The target is 5-carboxymethyl-2-oxo-hex-3-ene-1,7-dioate decarboxylase from Eubacteriales.

Target sequence: MKEESFEISMLIKEIYSDTMAVVSKSLKGSGLTNQQIMVIKLIAHNKKVNISQLCNEMSLAKGTVSGIVSRMEKAGYVKKIKDEHDNRNTYVTFSDKGIEFAKEFRKEINSSFDKVFENFTYDEIKEIKNSLIKLRDGIKETK

Starting antibody Fv, numbered sequentially along each chain: VH: EVTLKESGPALVKPTQTLTLTCTFSGFSFSTSIAAVGWIRQPPGKALEWLANILSFGATDYNPSLKNRLTISKDTSKNQVVLTMTNMDPVDTATYYCARIENGALAVWGQGTMVTVSS VL: DIQMTQSPSSLSASVGDRVTITCLASEDIDNELAWYQQKPGKAPKLLIYAASTLESGVPSRFSGSGSGTDYTLTISSLQPEDFATYYCQQGDFYTYTFGGGTKVEIK

This is the structural model for those sequences.
Amino acid sequence: MKEESFEISMLIKEIYSDTMAVVSKSLKGSGLTNQQIMVIKLIAHNKKVNISQLCNEMSLAKGTVSGIVSRMEKAGYVKKIKDEHDNRNTYVTFSDKGIEFAKEFRKEINSSFDKVFENFTYDEIKEIKNSLIKLRDGIKETK
Amino acid sequence: EVTLKESGPALVKPTQTLTLTCTFSGFSFSTSIAAVGWIRQPPGKALEWLANILSFGATDYNPSLKNRLTISKDTSKNQVVLTMTNMDPVDTATYYCARIENGALAVWGQGTMVTVSS
Amino acid sequence: DIQMTQSPSSLSASVGDRVTITCLASEDIDNELAWYQQKPGKAPKLLIYAASTLESGVPSRFSGSGSGTDYTLTISSLQPEDFATYYCQQGDFYTYTFGGGTKVEIK
């Protein structure tokens, strides 16, 4: 039991690392850097984000994140939204160009994972998915 | 192996429109996200970025030239086309196309020299 | 727009010398910087991207460093094939700006 639990923990870490490498490789052709891709992923996940959320998620200083966002806005990928009732909150969301790019981004990631699983049968994929769901739910119960 | 090659006229008269074609191999706009850009270099001078296009059609232009530039693609031919209007002798340069990766121009074509004169 | 100031504009060096070339950005570009080598009559060749990441196939004598606005290309021991013009480039969100170039000449 202890040996199996440790092996599962190490497999989770290895799979996460390898999965991130697949995502990174699949988006190499976009011409964007990893930090630029991370901003796009965070906006896509949250619909809109403020600068503080980006700083926390990216582990970057406010000045650095503000610079990245301003350059993305100048290039036409994002737009800043300021709350008229709370000037301390500036939100970042996609422009129309950014929305289109995010859709293609997701298609490419999905295609790359389809290739990862192409040698698996449907039943094998279902078994993997069900096992991962069971593990996820078990972890949540210990919180 | 990724390669790119520029083609177009070597000589253009002032006020005419320049059309350049970049033909690439080793990657395809139909099978993956890819980005191709155009850069020019006047004789003895620094490099100047002109425009990019992504495989799904998104474009970006040098702001100082964007009223004169159009970039388009022909996915089935693995080609990118740059059009530049109202050519002037100061536009005499070698024109390159390149594949973009990681915020950089990773693979360049050999370049094509375009001279603008009467 | 971001201005890239590259220095020196030219330098003379001997085989075996350590060479440094600097590039100053007009604002913080957060390591979104590339270095290129160009020989006469040839297209530029990518050496370094993301300020310090060596492109595949580039000799280890080339290195990049810096952060914020200040970036440096170093050639640790200059070889005969390294006499060329070098360019830095800011590469953020498809809006690229090049430095003016540094010509490295044989002494």

All structures and binding effects here are computed estimates that only experiments could confirm.

The first mutant, heavy-chain I33F with F56K, comes out far behind the starting design in the prediction. Originally, heavy-chain Ile33 rests against target Ser30 and Glu108, and heavy-chain Phe56 against target Phe101 and Glu104. The mutant cannot be placed reliably on the target, so lost aromatic packing is only a possible cause.

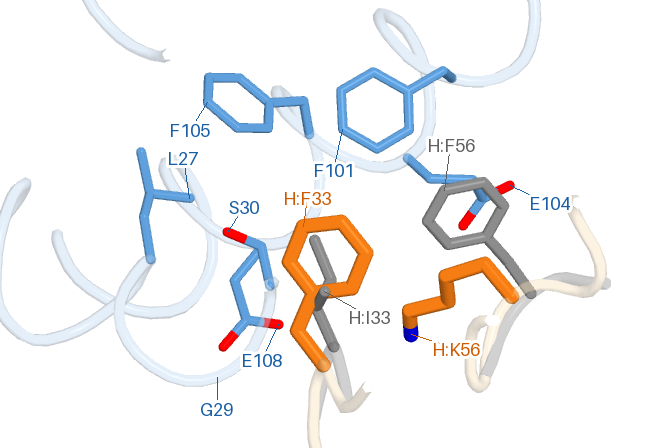
Heavy-chain I33F and F56K near target Ser30, Phe101 and Glu108, with old side chains gray, new ones orange and target residues blue. These views use one predicted model apiece and draw its polar contacts as dashes; the text follows the consensus of the predictions, so the two can differ.

Heavy-chain A58Y with G103S is a poorer predicted binder than the start. Heavy-chain Tyr58 reaches target Tyr77, Lys97 and Phe101, while heavy-chain Ser103 keeps the backbone hydrogen bond to target Gly31 and adds a bond to Gln36. Polar contacts elsewhere with target Lys97, Arg71 and Gln35 disappear, however, which may outweigh the gains.

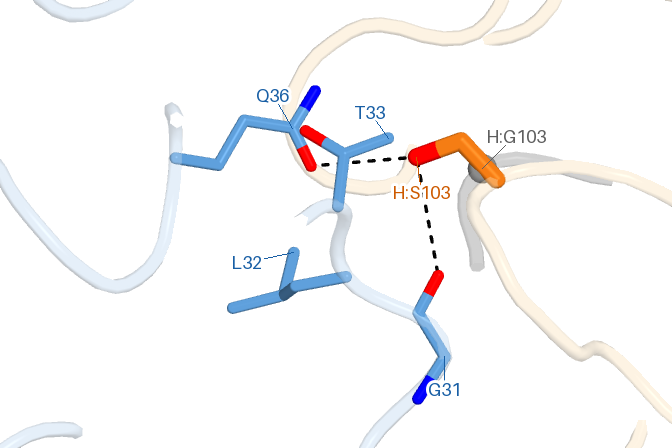
Heavy-chain G103S beside target Gly31 and Gln36.

With heavy-chain I33L and E101D, the antibody is expected to be a much weaker binder than the start. Leucine changes the branching next to target Ser30, and aspartate shortens the side chain that forms a salt bridge with target Lys28. Either could spoil the fit, but there is no dependable model to show how.

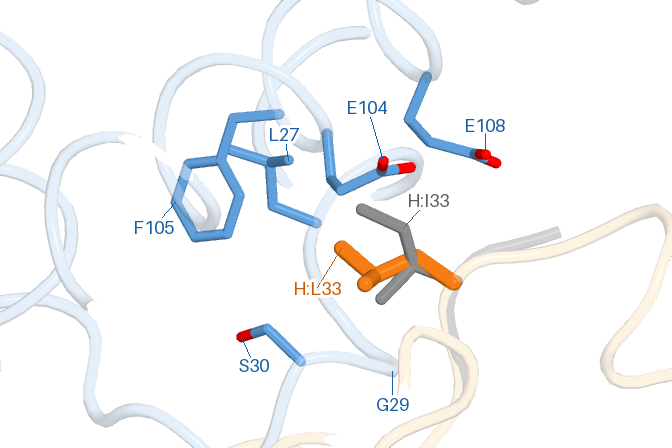
Heavy-chain I33L near target Ser30, Phe105 and Glu108.

Heavy-chain D60F with I100P comes out ahead in the prediction and becomes the best design so far. Heavy-chain Asp60 hydrogen-bonds to target Tyr77 and pairs with Lys97, whereas phenylalanine lies against target Ala75 and Tyr77. Proline only grazes target Gly31, where isoleucine packed, and light-chain Phe93 gains contact with target Phe101. Nonpolar packing may suit this aromatic patch, though neither replacement can be credited alone.

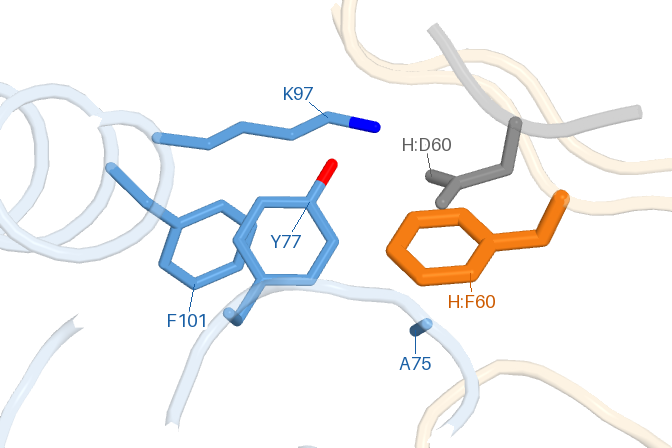
Heavy-chain D60F beside target Ala75, Tyr77 and Lys97.

Adding heavy-chain S32K and light-chain D30N gives a better predicted binder, and both are carried forward. The lysine extends along target Glu108, which serine hardly reaches. In the preceding model, light-chain Asp30 sits against target Leu60 and Thr64; asparagine keeps the Thr64 contact and hydrogen-bonds to target Gln35. Either new interaction could contribute.

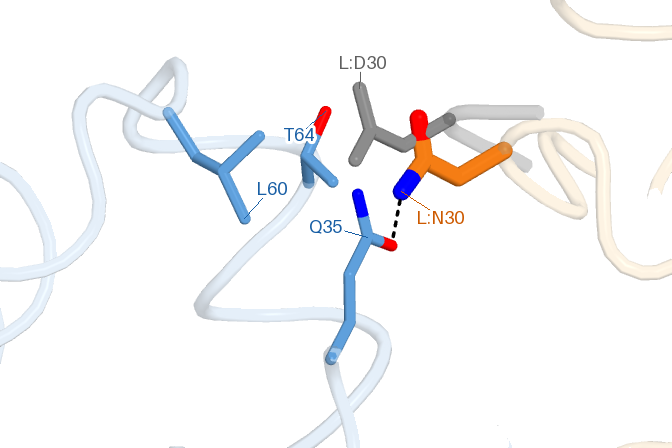
Light-chain D30N with target Gln35, Leu60 and Thr64.

Heavy-chain R99M with G103A leaves predicted binding about level, and neither is kept. Methionine gives up only arginine's marginal contact with target Gly29. Alanine preserves the backbone hydrogen bond to target Gly31, suggesting there is room for a methyl group here.

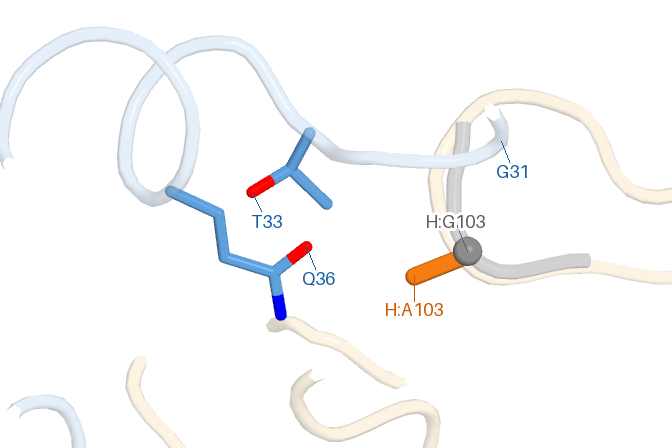
Heavy-chain G103A near target Gly31, Thr33 and Gln36.

Heavy-chain I33Q with light-chain N30L falls far behind the best design so far in the prediction. In that design, heavy-chain Ile33 fits among target Ser30, Glu104, Phe105 and Glu108, a partly nonpolar site that may suit glutamine poorly. Leucine's side chain cannot reproduce asparagine's hydrogen bond to target Gln35. Both explanations are tentative, since the mutant's placement is uncertain.

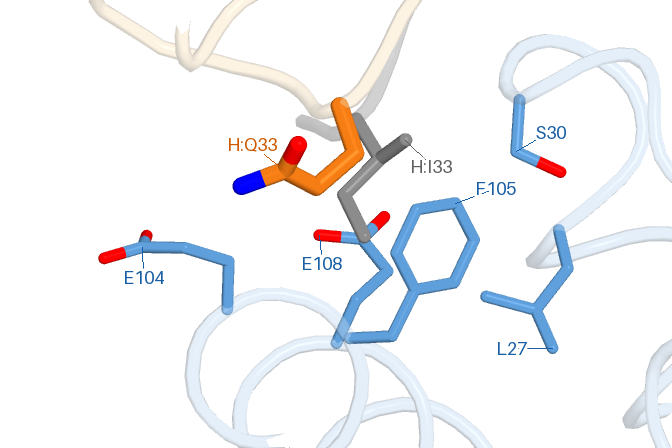
Heavy-chain I33Q among target Ser30, Glu104, Phe105 and Glu108.

The mutant carrying heavy-chain F56R and light-chain E32R is a much poorer predicted binder. Heavy-chain Phe56 normally covers target Phe101, Glu104 and Phe105, and light-chain Glu32 hydrogen-bonds to target Thr33 and Gln36. Arginine is plausibly a poor substitute for both an aromatic ring and a hydrogen-bond acceptor, although no trustworthy complex emerges to check this.

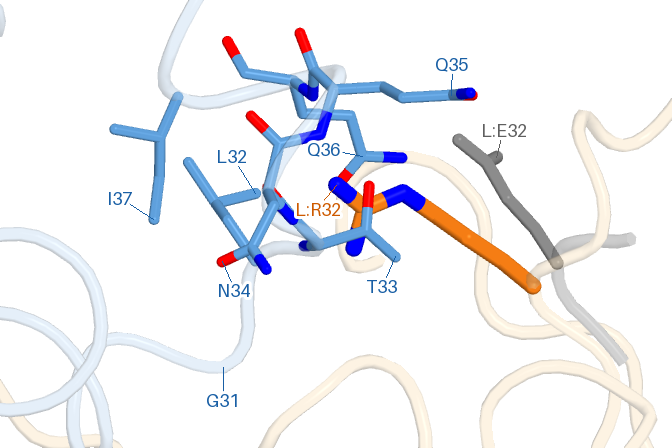
Light-chain E32R, laid onto the earlier design's pose, near target Thr33, Gln35 and Gln36.

Weaker binding is expected from heavy-chain F60G with light-chain D28G. Removing the heavy-chain ring ends its packing against target Tyr77, and light-chain Phe93 also loses touch with target Ala75 and Phe101. Light-chain Asp28 has little contact to lose, so thinner packing seems the likelier cause, though glycine could also loosen either loop.

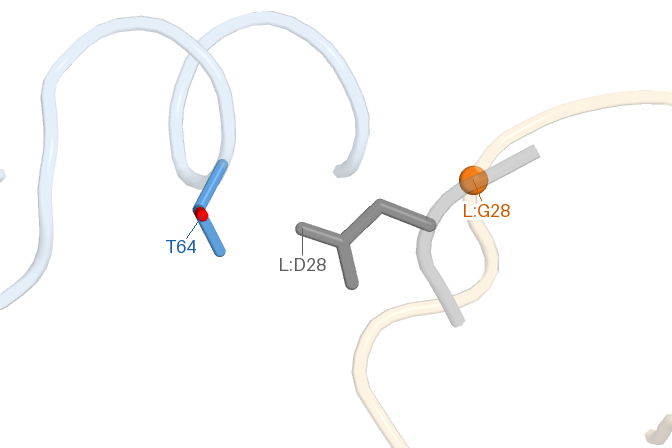
Light-chain D28G near target Thr64.

Heavy-chain A58W with light-chain E32Q comes out far behind in the prediction. Tryptophan spreads over target Tyr77, Lys97, Glu100 and Phe101, where alanine merely brushes Tyr77. Glutamine retains the hydrogen bond to target Gln36 but loses the one to Thr33. That loss or the added bulk may matter, but the contacts do not explain so large a drop.

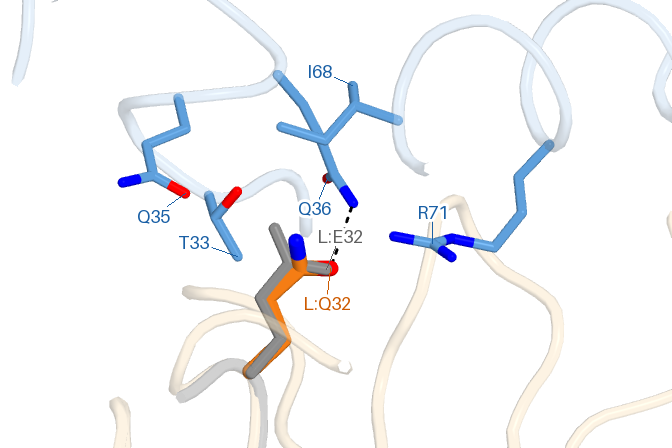
Light-chain E32Q beside target Thr33, Gln35 and Gln36.

The prediction is essentially unchanged by heavy-chain N102F with light-chain Y96W, so the best design so far stands. Phenylalanine settles against target Ser24 and Lys28, where asparagine makes only glancing contacts, and tryptophan, like tyrosine, scarcely meets target Gly31. The extra packing brings no evident benefit in this pair.

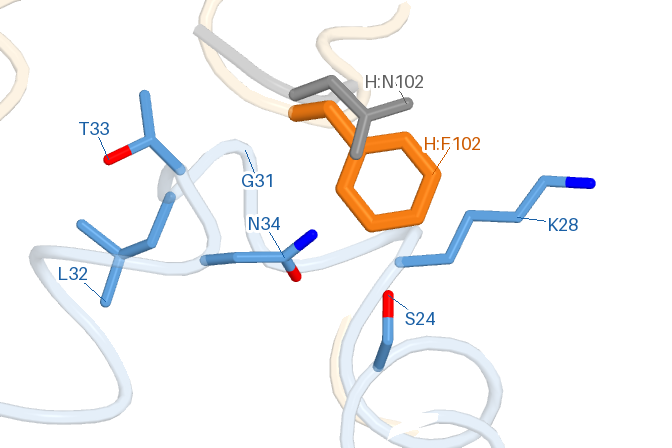
Heavy-chain N102F near target Ser24 and Lys28.

Light-chain N30G with G91P is expected to be a stronger binder and becomes the best design so far. Light-chain Gly30 bonds to target Gln35 through its backbone, while the proline only skims target Thr33. Light-chain Glu32 switches a hydrogen bond from target Gln36 to Gln35, and light-chain Asp92 trades its salt bridge with target Arg71 for a backbone bond to target Gln36. Glycine and proline alter backbone preferences, so the gain may come from reshaped loops.

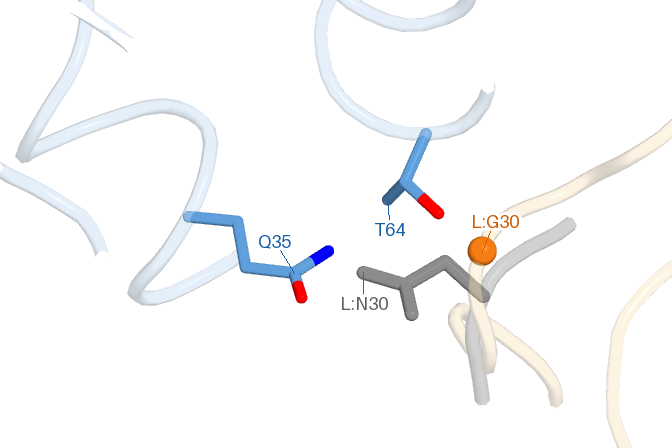
Light-chain N30G with target Gln35 and Thr64.

Heavy-chain E101L with light-chain F93V is a poorer predicted binder than this new design. Leucine still lies along target Lys28 but cannot form the salt bridge. Valine keeps contact with target Met72, Ala75 and Tyr77 but falls short of Leu32 and Phe101. Lost charge pairing and a less well filled hydrophobic site could both contribute.

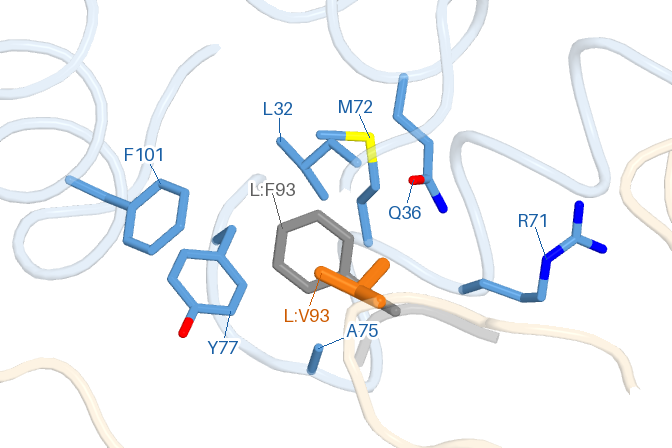
Light-chain F93V among target Leu32, Met72, Tyr77 and Phe101.

Heavy-chain K32S with N102Q roughly ties the best design so far in the prediction and is not adopted. Serine loses lysine's packing and salt bridge with target Glu108, while glutamine stays as peripheral as asparagine. This suggests that the salt bridge is dispensable here.

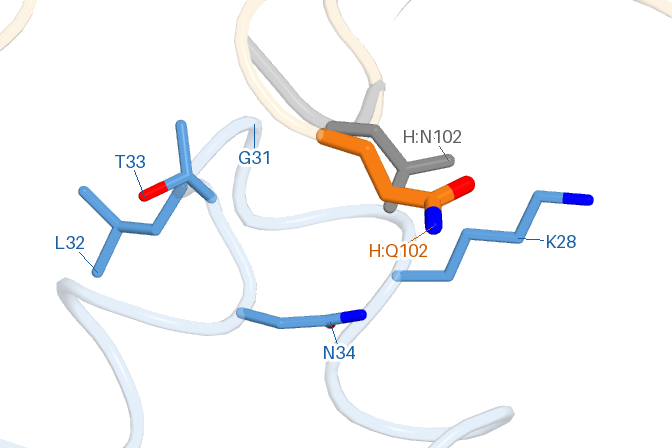
Heavy-chain N102Q near target Lys28, Gly31 and Asn34.

Combining heavy-chain I33F and P100I puts the mutant behind in the prediction. Phenylalanine keeps the contacts of heavy-chain Ile33 and adds target Leu27 and Gly29, and the restored heavy-chain Ile100 again leans on target Gly31. These contacts do not account for the decline; strain from the larger ring or loss of proline's rigidity might.

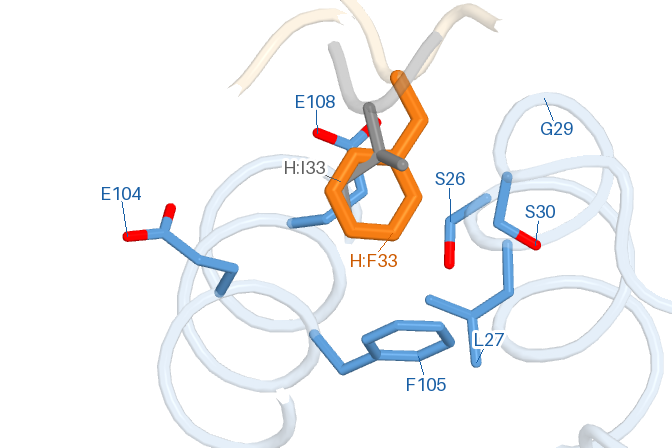
Heavy-chain I33F among target Leu27, Gly29, Ser30 and Phe105.

Heavy-chain L54I with G103L is expected to be a far weaker binder. Isoleucine keeps contact with target Phe101 but loses Ser30. Heavy-chain Leu103 meets target Thr33 and no longer makes the backbone bond to Gly31, and the salt bridge between heavy-chain Glu101 and target Lys28 also goes. Since alanine appears tolerated at heavy-chain position 103, leucine may be large enough to displace the loop.

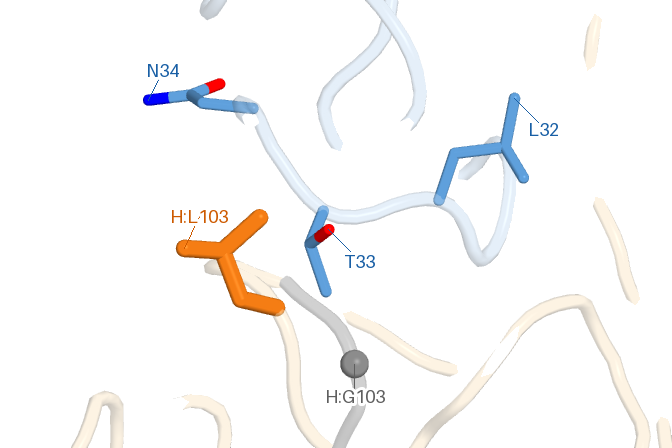
Heavy-chain G103L near target Leu32, Thr33 and Asn34, with the old binder laid onto the new pose.

Heavy-chain K32Q with light-chain F93T yields a poorer predicted binder. Glutamine loses the salt bridge to target Glu108. Threonine hydrogen-bonds to target Gln36 but gives up the ring's contacts with Leu32, Met72 and Phe101. Because the earlier mutant lacking heavy-chain Lys32 holds level, the missing ring is the more probable cause.

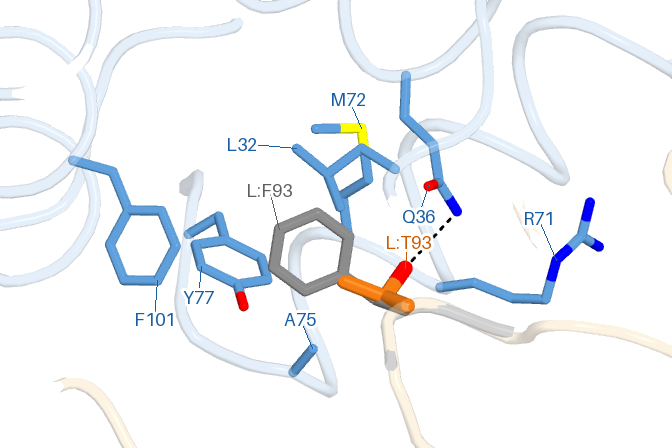
Light-chain F93T with target Leu32, Gln36, Met72 and Phe101.

The best design overall carries heavy-chain S32K, D60F and I100P and light-chain D30G and G91P. It is a far better predicted binder than the start, and its interface is modelled with confidence.

Final sequence: VH: EVTLKESGPALVKPTQTLTLTCTFSGFSFSTKIAAVGWIRQPPGKALEWLANILSFGATFYNPSLKNRLTISKDTSKNQVVLTMTNMDPVDTATYYCARPENGALAVWGQGTMVTVSS VL: DIQMTQSPSSLSASVGDRVTITCLASEDIGNELAWYQQKPGKAPKLLIYAASTLESGVPSRFSGSGSGTDYTLTISSLQPEDFATYYCQQPDFYTYTFGGGTKVEIK

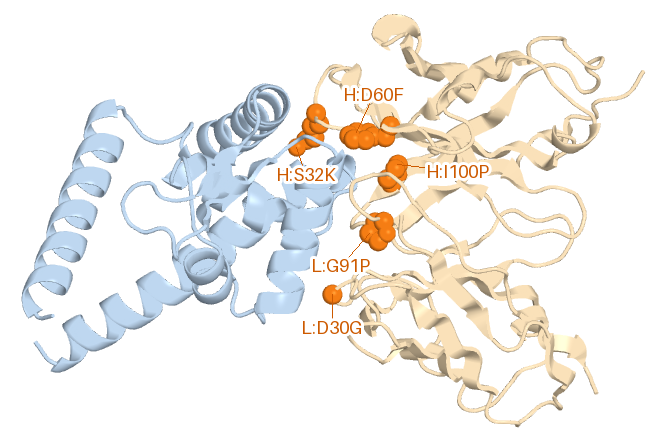
The whole final complex, with the target pale blue, the binder pale orange and side chains that differ from the start as orange spheres.

The predictions favor hydrophobic coverage of the target surface around Tyr77 and Phe101, although paired replacements make each position's preference an inference. Phenylalanine suits light-chain position 93 and heavy-chain positions 56 and 60, supported by heavy-chain Leu54 and light-chain Tyr94. Isoleucine is favored at heavy-chain position 33, between target Ser30 and Phe105, as every mutant replacing it falls behind.

For polar contacts, the models favor glutamate at heavy-chain position 101, facing target Lys28, and at light-chain position 32, facing target Thr33 and Gln35. Heavy-chain Ala35 and Gly103 form backbone bonds with target Gly29 and Gly31, and glycine or alanine fits the latter heavy-chain position. Light-chain Gly30 and Pro91 and heavy-chain Pro100 belong to favored pairs, perhaps because of the loop shapes they allow.

The predictions argue against mutants with a positive charge at heavy-chain position 56 or light-chain position 32, bulk at heavy-chain positions 58 or 103, or a small side chain at light-chain position 93. They favor preserving the aromatic packing and close backbone fit over simply adding contact.